Scientist: How does the starting design, an 89-residue minibinder, sit on its target, acyl carrier protein?

Target sequence: MREKLLEIVNTVLENNNKNTINNIQDDMNLREDLNLDSLDLAELTVRIEKEFNTDIFEDSIVTTIGEILKKIEKKNGE

Starting design: SNEAERKRREFIRQGKRIARTLIKLLKEDGKADHVTDKLYQQIENAVENAVNAYLDEYGEDPSLSDDQKTNSVTQIAADVVLEMIAENQ

Co-folded model of the target and the binder:
Amino acid sequence: MREKLLEIVNTVLENNNKNTINNIQDDMNLREDLNLDSLDLAELTVRIEKEFNTDIFEDSIVTTIGEILKKIEKKNGE
Amino acid sequence: SNEAERKRREFIRQGKRIARTLIKLLKEDGKADHVTDKLYQQIENAVENAVNAYLDEYGEDPSLSDDQKTNSVTQIAADVVLEMIAENQ
């Protein structure tokens, strides 16, 4: 799960001409630490939906990697 | 029953999800406060129309992967949203 999420985040970063990252940490802020703007976050949402069947922005605004992981685990825990 | 039809519906849903998420995020930034329910519906319809036009031309292009089509649908949806938000200020 975490390795695939790292791959997705790096895909979004590369698609938008931004520096990729070597790892993810739960406390990383999507905007401040990963340099993702609103368009990037919208792309991230679609790629996460495709991979994990989870709409991470459906109910609330998420701001960190840890919040994404919690939503993915909640949807796929059954 | 038709696999191409199922994929078309999936791409349209993806485009609409891009639009919804982008508008939500732009409203958080104070950049889309003028987007009413009426304008939102017009944007979703425009995104669907633009995605359908793309897929009519490129949906069965054997040189394009599903990832490449996903990238194109994302850009199309984002361009429609940003253009319509700017035009309706």
């Amino acid at each position: 799960m975490r390795e695939k999420l790292l791959e997705i985040v790096n895909t979004v970063l590369e698609n938008n001409n931004k520096n990729t990252i070597n790892n993810i940490q739960d406390d990383m802020n999507l905007r401040e630490d990963l340099n993702l703007d609103s368009l990037d976050l919208a792309e991230l949402t679609v790629r996460i939906e495709k991979e994990f069947n989870t709409d991470i922005f459906e109910d609330s605004i998420v701001t960190t990697i840890g919040e994404i992981l919690k939503k993915i685990e909640k949807k796929n825990g059954e | 029953s038709n696999e191409a039809e199922r994929k078309r519906r999936e791409f349209i849903r993806q485009g609409k999800r891009i639009a919804r998420t982008l508008i939500k995020l732009l409203k958080e930034d104070g950049k889309a406060d003028h987007v009413t329910d009426k304008l939102y519906q017009q944007i979703e319809n425009a995104v669907e129309n633009a995605v359908n036009a793309y897929l009519d031309e490129y949906g069965e292009d054997p040189s394009l992967s599903d990832d490449q089509k996903t990238n194109s649908v994302t850009q199309i949806a984002a361009d429609v949203v940003l253009e319509m938000i700017a035009e309706n200020q």

Colleague: Every structure and outcome here is computed rather than measured. The binder's first helix lays I18, T21, L22 and L25 on a largely nonpolar target patch that includes L39, A42, V46 and F57. Around it, binder R17, R20 and D29 form salt bridges. From the third helix, D67 and N71 reach target R47. Each round is compared with the reference, the best design so far.

Scientist: What is your verdict on T21I+L22R: a help, a hindrance, or neither?

Colleague: A large predicted hindrance. Binder T21 rests on target A42, T45 and F57, and binder L22 on target S38 and L39. The variant has no reliable placement. A bulky, charged arginine may suit that patch poorly, but either replacement could be responsible.

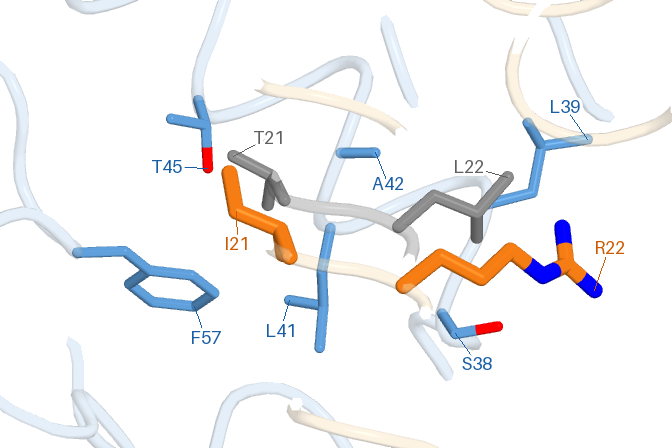
T21I+L22R near target L39, A42 and F57, with old side chains gray, new ones orange and target residues blue. Only one of the repeated predictions is pictured each time, with dashes for its possible hydrogen bonds; the text goes by what most predictions agree on, which may be fewer bonds.

Scientist: Tell me whether R17K+I18Q affects binding.

Colleague: It isn't predicted to, so the reference stays. Lysine keeps arginine's salt bridges to target E49 and D55. Glutamine still touches target A42, trading packing on V46 for a hydrogen bond to the E43 backbone. Binder T74 picks up target V46, while binder R20 loses its salt bridge, so gains and losses may cancel.

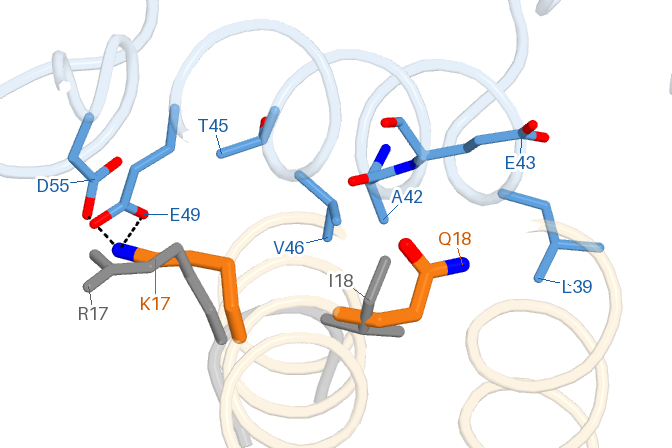
R17K+I18Q near target A42, E43, V46, E49 and D55.

Scientist: In which direction does R17K+L22S push binding?

Colleague: Nowhere; predicted binding stays put. Lysine again keeps both salt bridges, and binder R20 loses its own. The small serine only grazes target S38 and L39, where leucine packed, but binder L82 now meets L39, perhaps compensating.

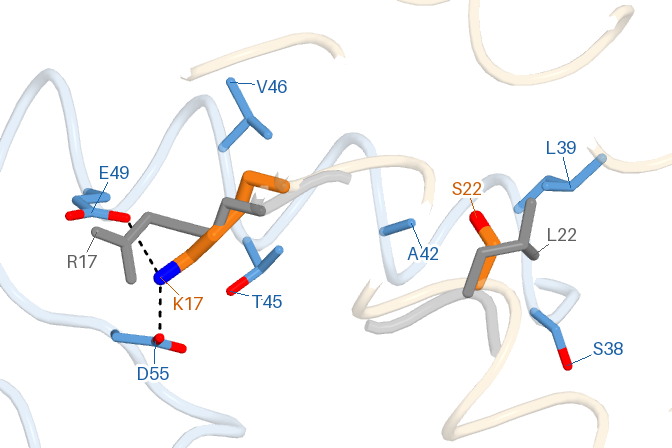
R17K+L22S beside target S38, L39, E49 and D55.

Scientist: Is T21Y+D66Y a help, a hindrance, or neither?

Colleague: A hindrance, by prediction, with no dependable binding arrangement. Binder D66, on the third helix, has no stable target contact to lose, whereas binder T21 lies within the central patch. I suspect a tyrosine ring is too big there, though this round doesn't isolate it.

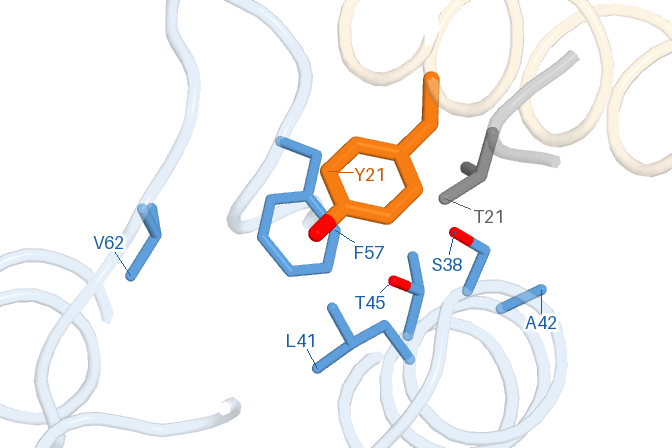
T21Y with target A42, T45 and F57.

Scientist: Does R17S+D66N affect how the binder binds?

Colleague: It doesn't appear to in the predictions. Serine gives up the salt bridges to target E49 and D55 and merely skims the surface, while binder position 66 still makes no lasting contact. Those bridges seem dispensable in this design.

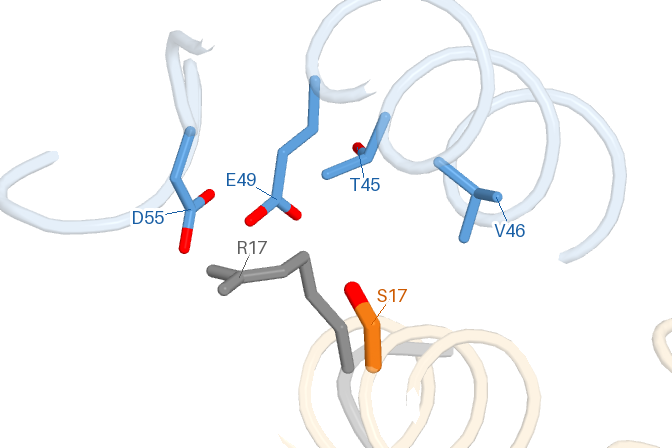
R17S opposite target T45, V46, E49 and D55.

Scientist: Which way does K24A+A53P move binding?

Colleague: Sharply downward, as modelled, leaving the binder's position uncertain. Alanine removes a lysine that hydrogen-bonds to the backbone of target F57 and leans on I61. Binder A53 has no regular target contact, but it lies in the second helix, and proline tends to break helices. The fold may suffer, though the two effects can't be separated.

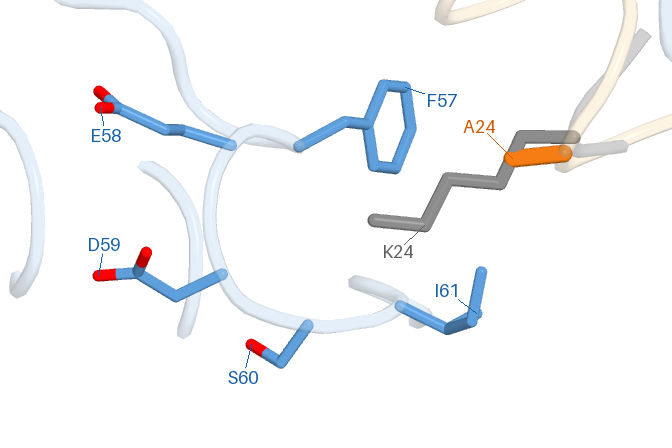
K24A beside target F57, E58 and I61.

Scientist: Could you give me your verdict on N71S?

Colleague: Neither help nor hindrance, really, in predicted binding. Serine is shorter but still polar, and preserves asparagine's hydrogen bonds to target N15 and R47. Binder D67 and T70 add contacts with that arginine, to no evident benefit. The starting design remains the reference.

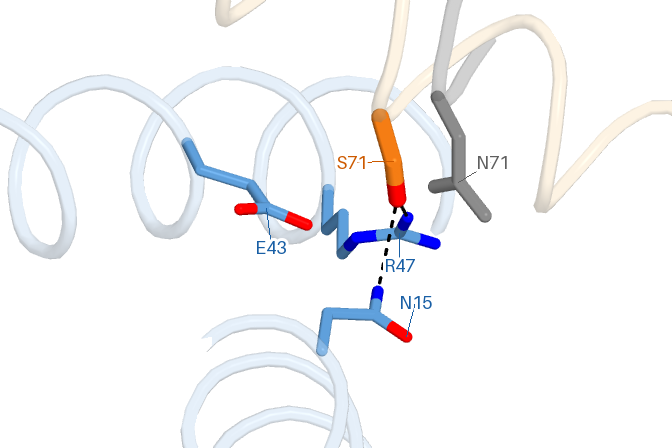
N71S with target N15, E43 and R47.

Scientist: Tell me whether D29E+T74I changes binding.

Colleague: It seems to: predicted binding improves greatly, and this becomes the reference. Glutamate keeps aspartate's salt bridge to target R31 and hydrogen bond to S38. On the third helix, isoleucine packs against target E43, which threonine only brushed. Binder R17 loses its packing on target E49. Added nonpolar surface or glutamate's longer reach could explain the gain, but neither replacement appears alone.

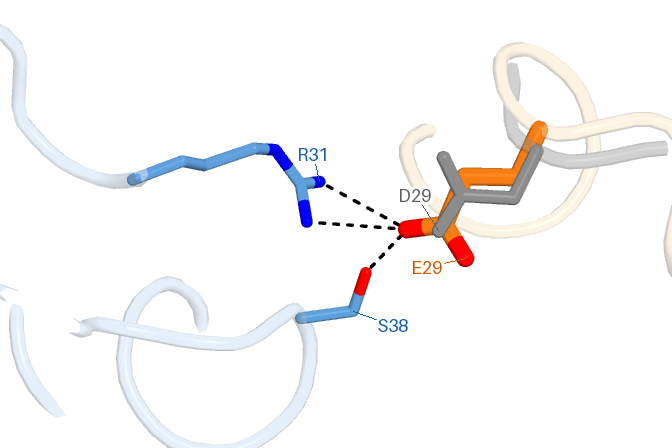
D29E facing target R31 and S38.

Scientist: In which direction does I18W+T21I push binding?

Colleague: Far downward, in the prediction. In the reference, binder I18 covers target A42 and V46, and binder T21 meets target A42 and F57. The variant can't be placed with confidence. Every round replacing T21 has fared worse, suggesting a tight space, although each carries a second replacement, here a very large tryptophan.

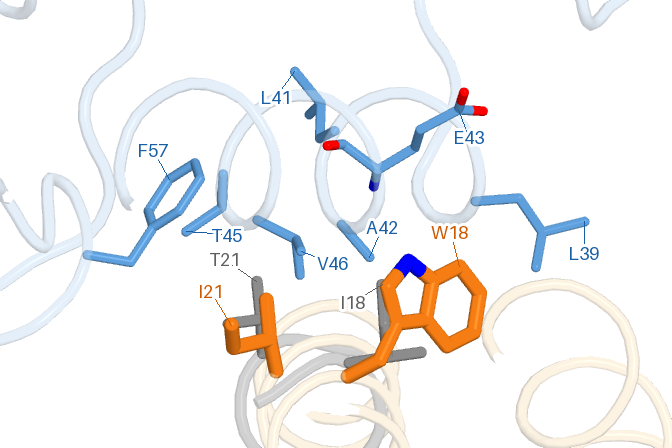
I18W+T21I near target A42, V46 and F57.

Scientist: Would you call L25V a help, a hindrance, or neither?

Colleague: A predicted hindrance. Leucine, late in the first helix, spans target S38, L41, F57 and I61. Valine retains S38 and F57 but loses the others, so it is probably too short to fill this hydrophobic spot.

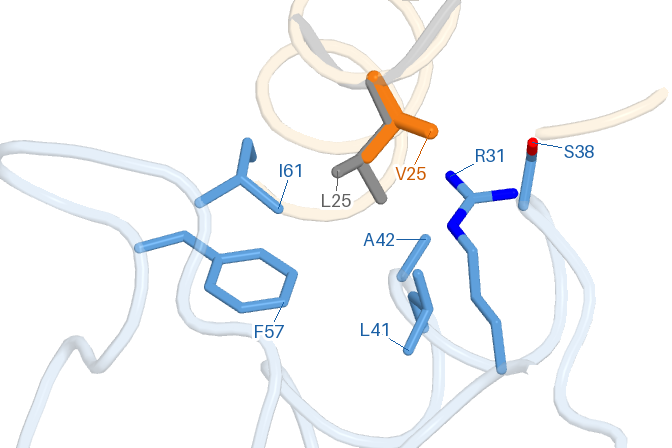
L25V among target S38, L41, F57 and I61.

Scientist: Does D67W have any effect on binding?

Colleague: It seems to: modelled binding weakens. Aspartate's salt bridge with target R47 disappears, and tryptophan only brushes target T11, N15 and R47. A large aromatic ring may be awkward to accommodate at this polar edge.

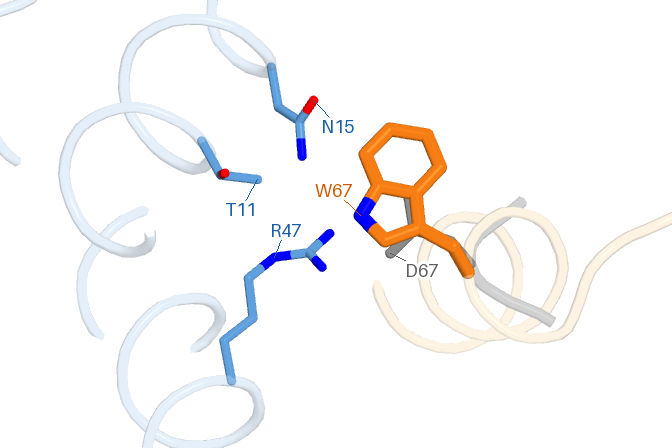
D67W near target T11, N15 and R47.

Scientist: And where does D67A take binding?

Colleague: Nowhere much, as computed. Alanine also loses the bridge to target R47 and makes no consistent contact. That suggests tryptophan's cost comes from its bulk or character more than from the missing charge.

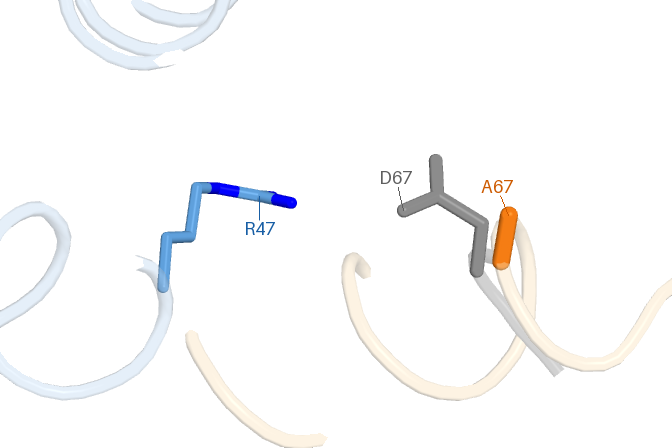
D67A beside target R47.

Scientist: What is your verdict on K24E+D67E?

Colleague: Neither a predicted help nor a hindrance. Binder E67 preserves the bridge to target R47. Binder E24 hardly reaches target F57, giving up lysine's hydrogen bonds to the F57 and E58 backbone and its contact with I61. The contacts don't explain why that costs so little.

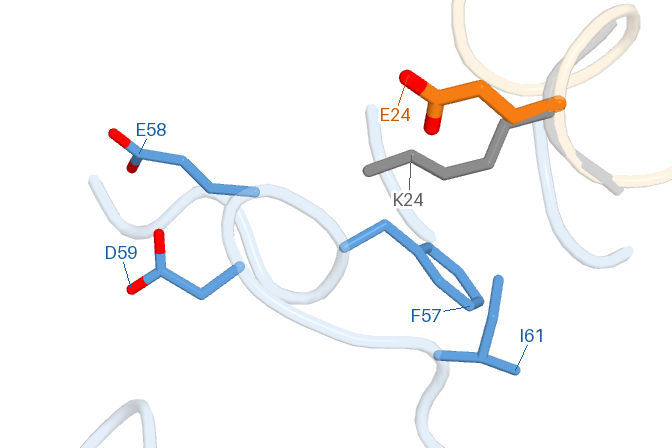
K24E alongside target F57, E58 and I61.

Scientist: Tell me whether R17H+K24E affects binding.

Colleague: It seems to: binding is expected to weaken. Histidine still packs against the target and hydrogen-bonds to its E49, but the salt bridges to E49 and D55 go. Binder E24 again lets go of the target loop's backbone. Each position tolerates losing its positive charge in another round, so losing both beside this acidic surface may be the trouble, though histidine itself could contribute.

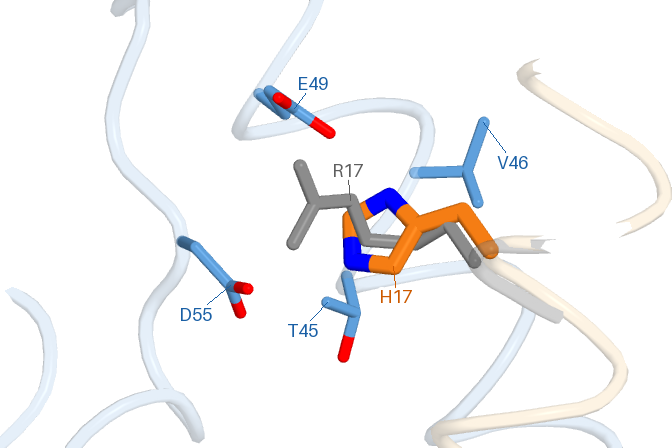
R17H with target T45, V46, E49 and D55.

Scientist: In which direction does I18Y push binding?

Colleague: Strongly upward, by prediction, making this the reference. Tyrosine keeps isoleucine's contacts with target A42 and V46, extends over E43, and hydrogen-bonds to the L39 backbone. Binder R17 and T21 gain packing on target E49 and T45 respectively, while binder A78 leaves target L39. The ring plausibly covers the target helix more fully.

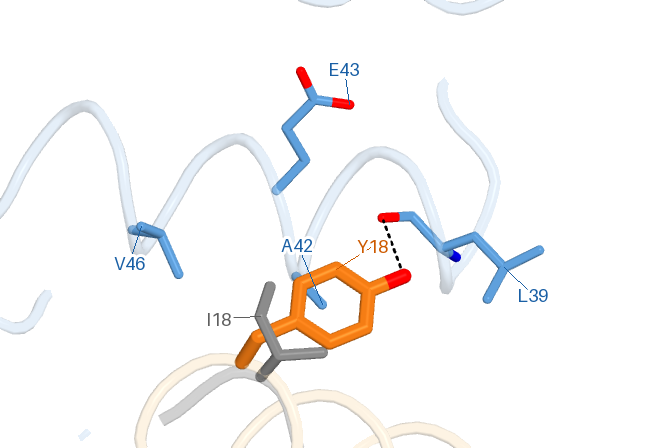
I18Y against target L39, A42, E43 and V46.

Scientist: Is R17L+T70L a help, a hindrance, or neither?

Colleague: A predicted help, and both replacements join the reference. Binder L17 gives up arginine's salt bridges and lies across target T45, V46 and E49, whose carbon atoms may suit a nonpolar partner. Binder L70, like the threonine before it, only skims target R47 and K50, and now V46 too. Elsewhere, binder N71 gains a hydrogen bond to target N15, binder I74 loses target V46, and binder E10 nears the like-charged target E49. The credit can't be divided.

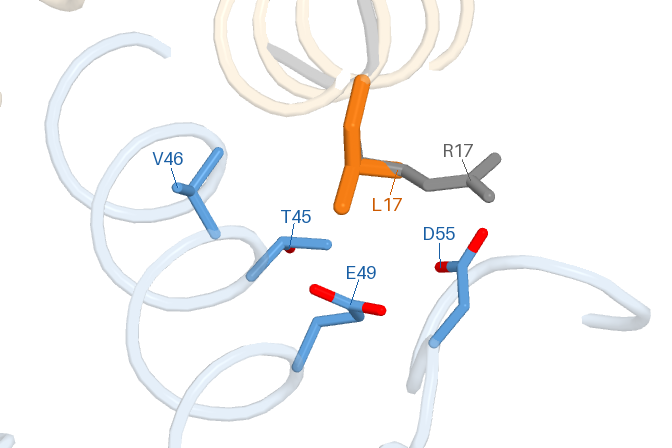
R17L near target T45, V46, E49 and D55.

Scientist: Does L17V+R20P affect binding?

Colleague: It seems to: computed binding weakens. The shorter valine holds target V46 but loses T45 and E49. Proline removes binder R20's salt bridge to target D55 and may distort the main binding helix. Since other rounds tolerate a small residue at 17 or the loss of that bridge, I suspect the distortion.

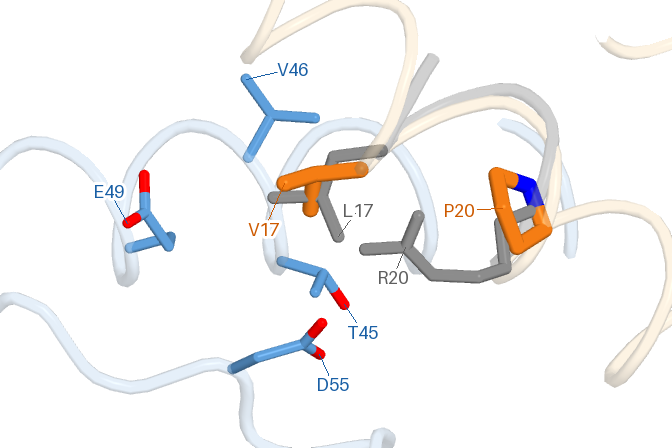
L17V+R20P opposite target T45, V46, E49 and D55.

Scientist: Which way does Y18F push binding?

Colleague: It stays put in the prediction, and the reference keeps tyrosine. Phenylalanine lacks the hydroxyl and so loses the hydrogen bond to target L39, yet it nestles against L39, A42, E43 and V46. This points to ring packing as the main benefit at position 18.

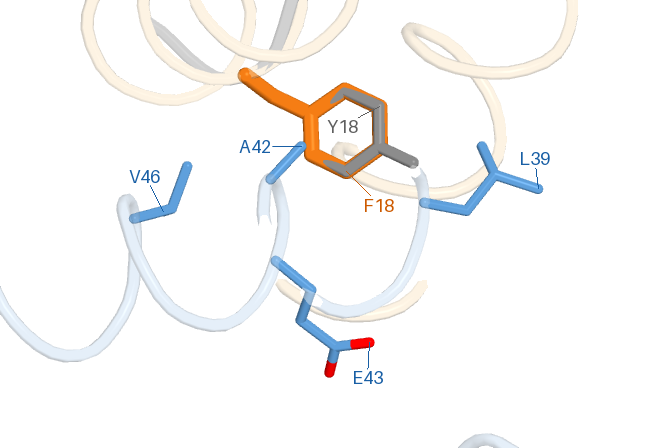
Y18F with target L39, A42, E43 and V46.

Scientist: Which design comes out best overall?

Colleague: The one carrying R17L+I18Y+D29E+T70L+T74I. It has a confidently modelled interface and is predicted to bind far better than the start.

Its sequence: SNEAERKRREFIRQGKLYARTLIKLLKEEGKADHVTDKLYQQIENAVENAVNAYLDEYGEDPSLSDDQKLNSVIQIAADVVLEMIAENQ

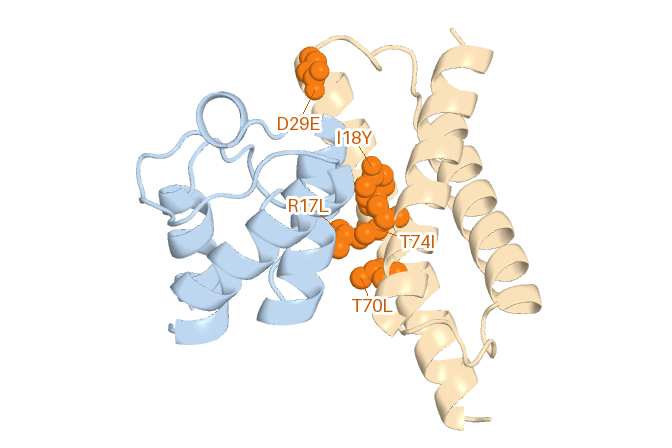
The whole final complex, with the target pale blue, the binder pale orange and side chains that differ from the start as orange spheres.

Scientist: So what does this target want from a binder?

Colleague: The predictions favor a helix fitted closely to the target patch around A42, T45, V46 and F57. On the binder, the clearest preferences are a tyrosine or phenylalanine ring at 18 and leucine's reach at 25. A small threonine at 21 looks worth keeping. Glutamate at 29, facing target R31, is favored together with isoleucine at 74, as is the pair of leucines at 17 and 70.

The polar rim is more forgiving, accepting alanine or glutamate at binder position 67 and serine at 71. The predictions argue against tryptophan at 67 and valine at 25. With less certainty, because the replacements come in pairs, they also discourage bulkier residues at 21, tryptophan at 18, arginine at 22, histidine at 17 combined with glutamate at 24, and proline within the helices.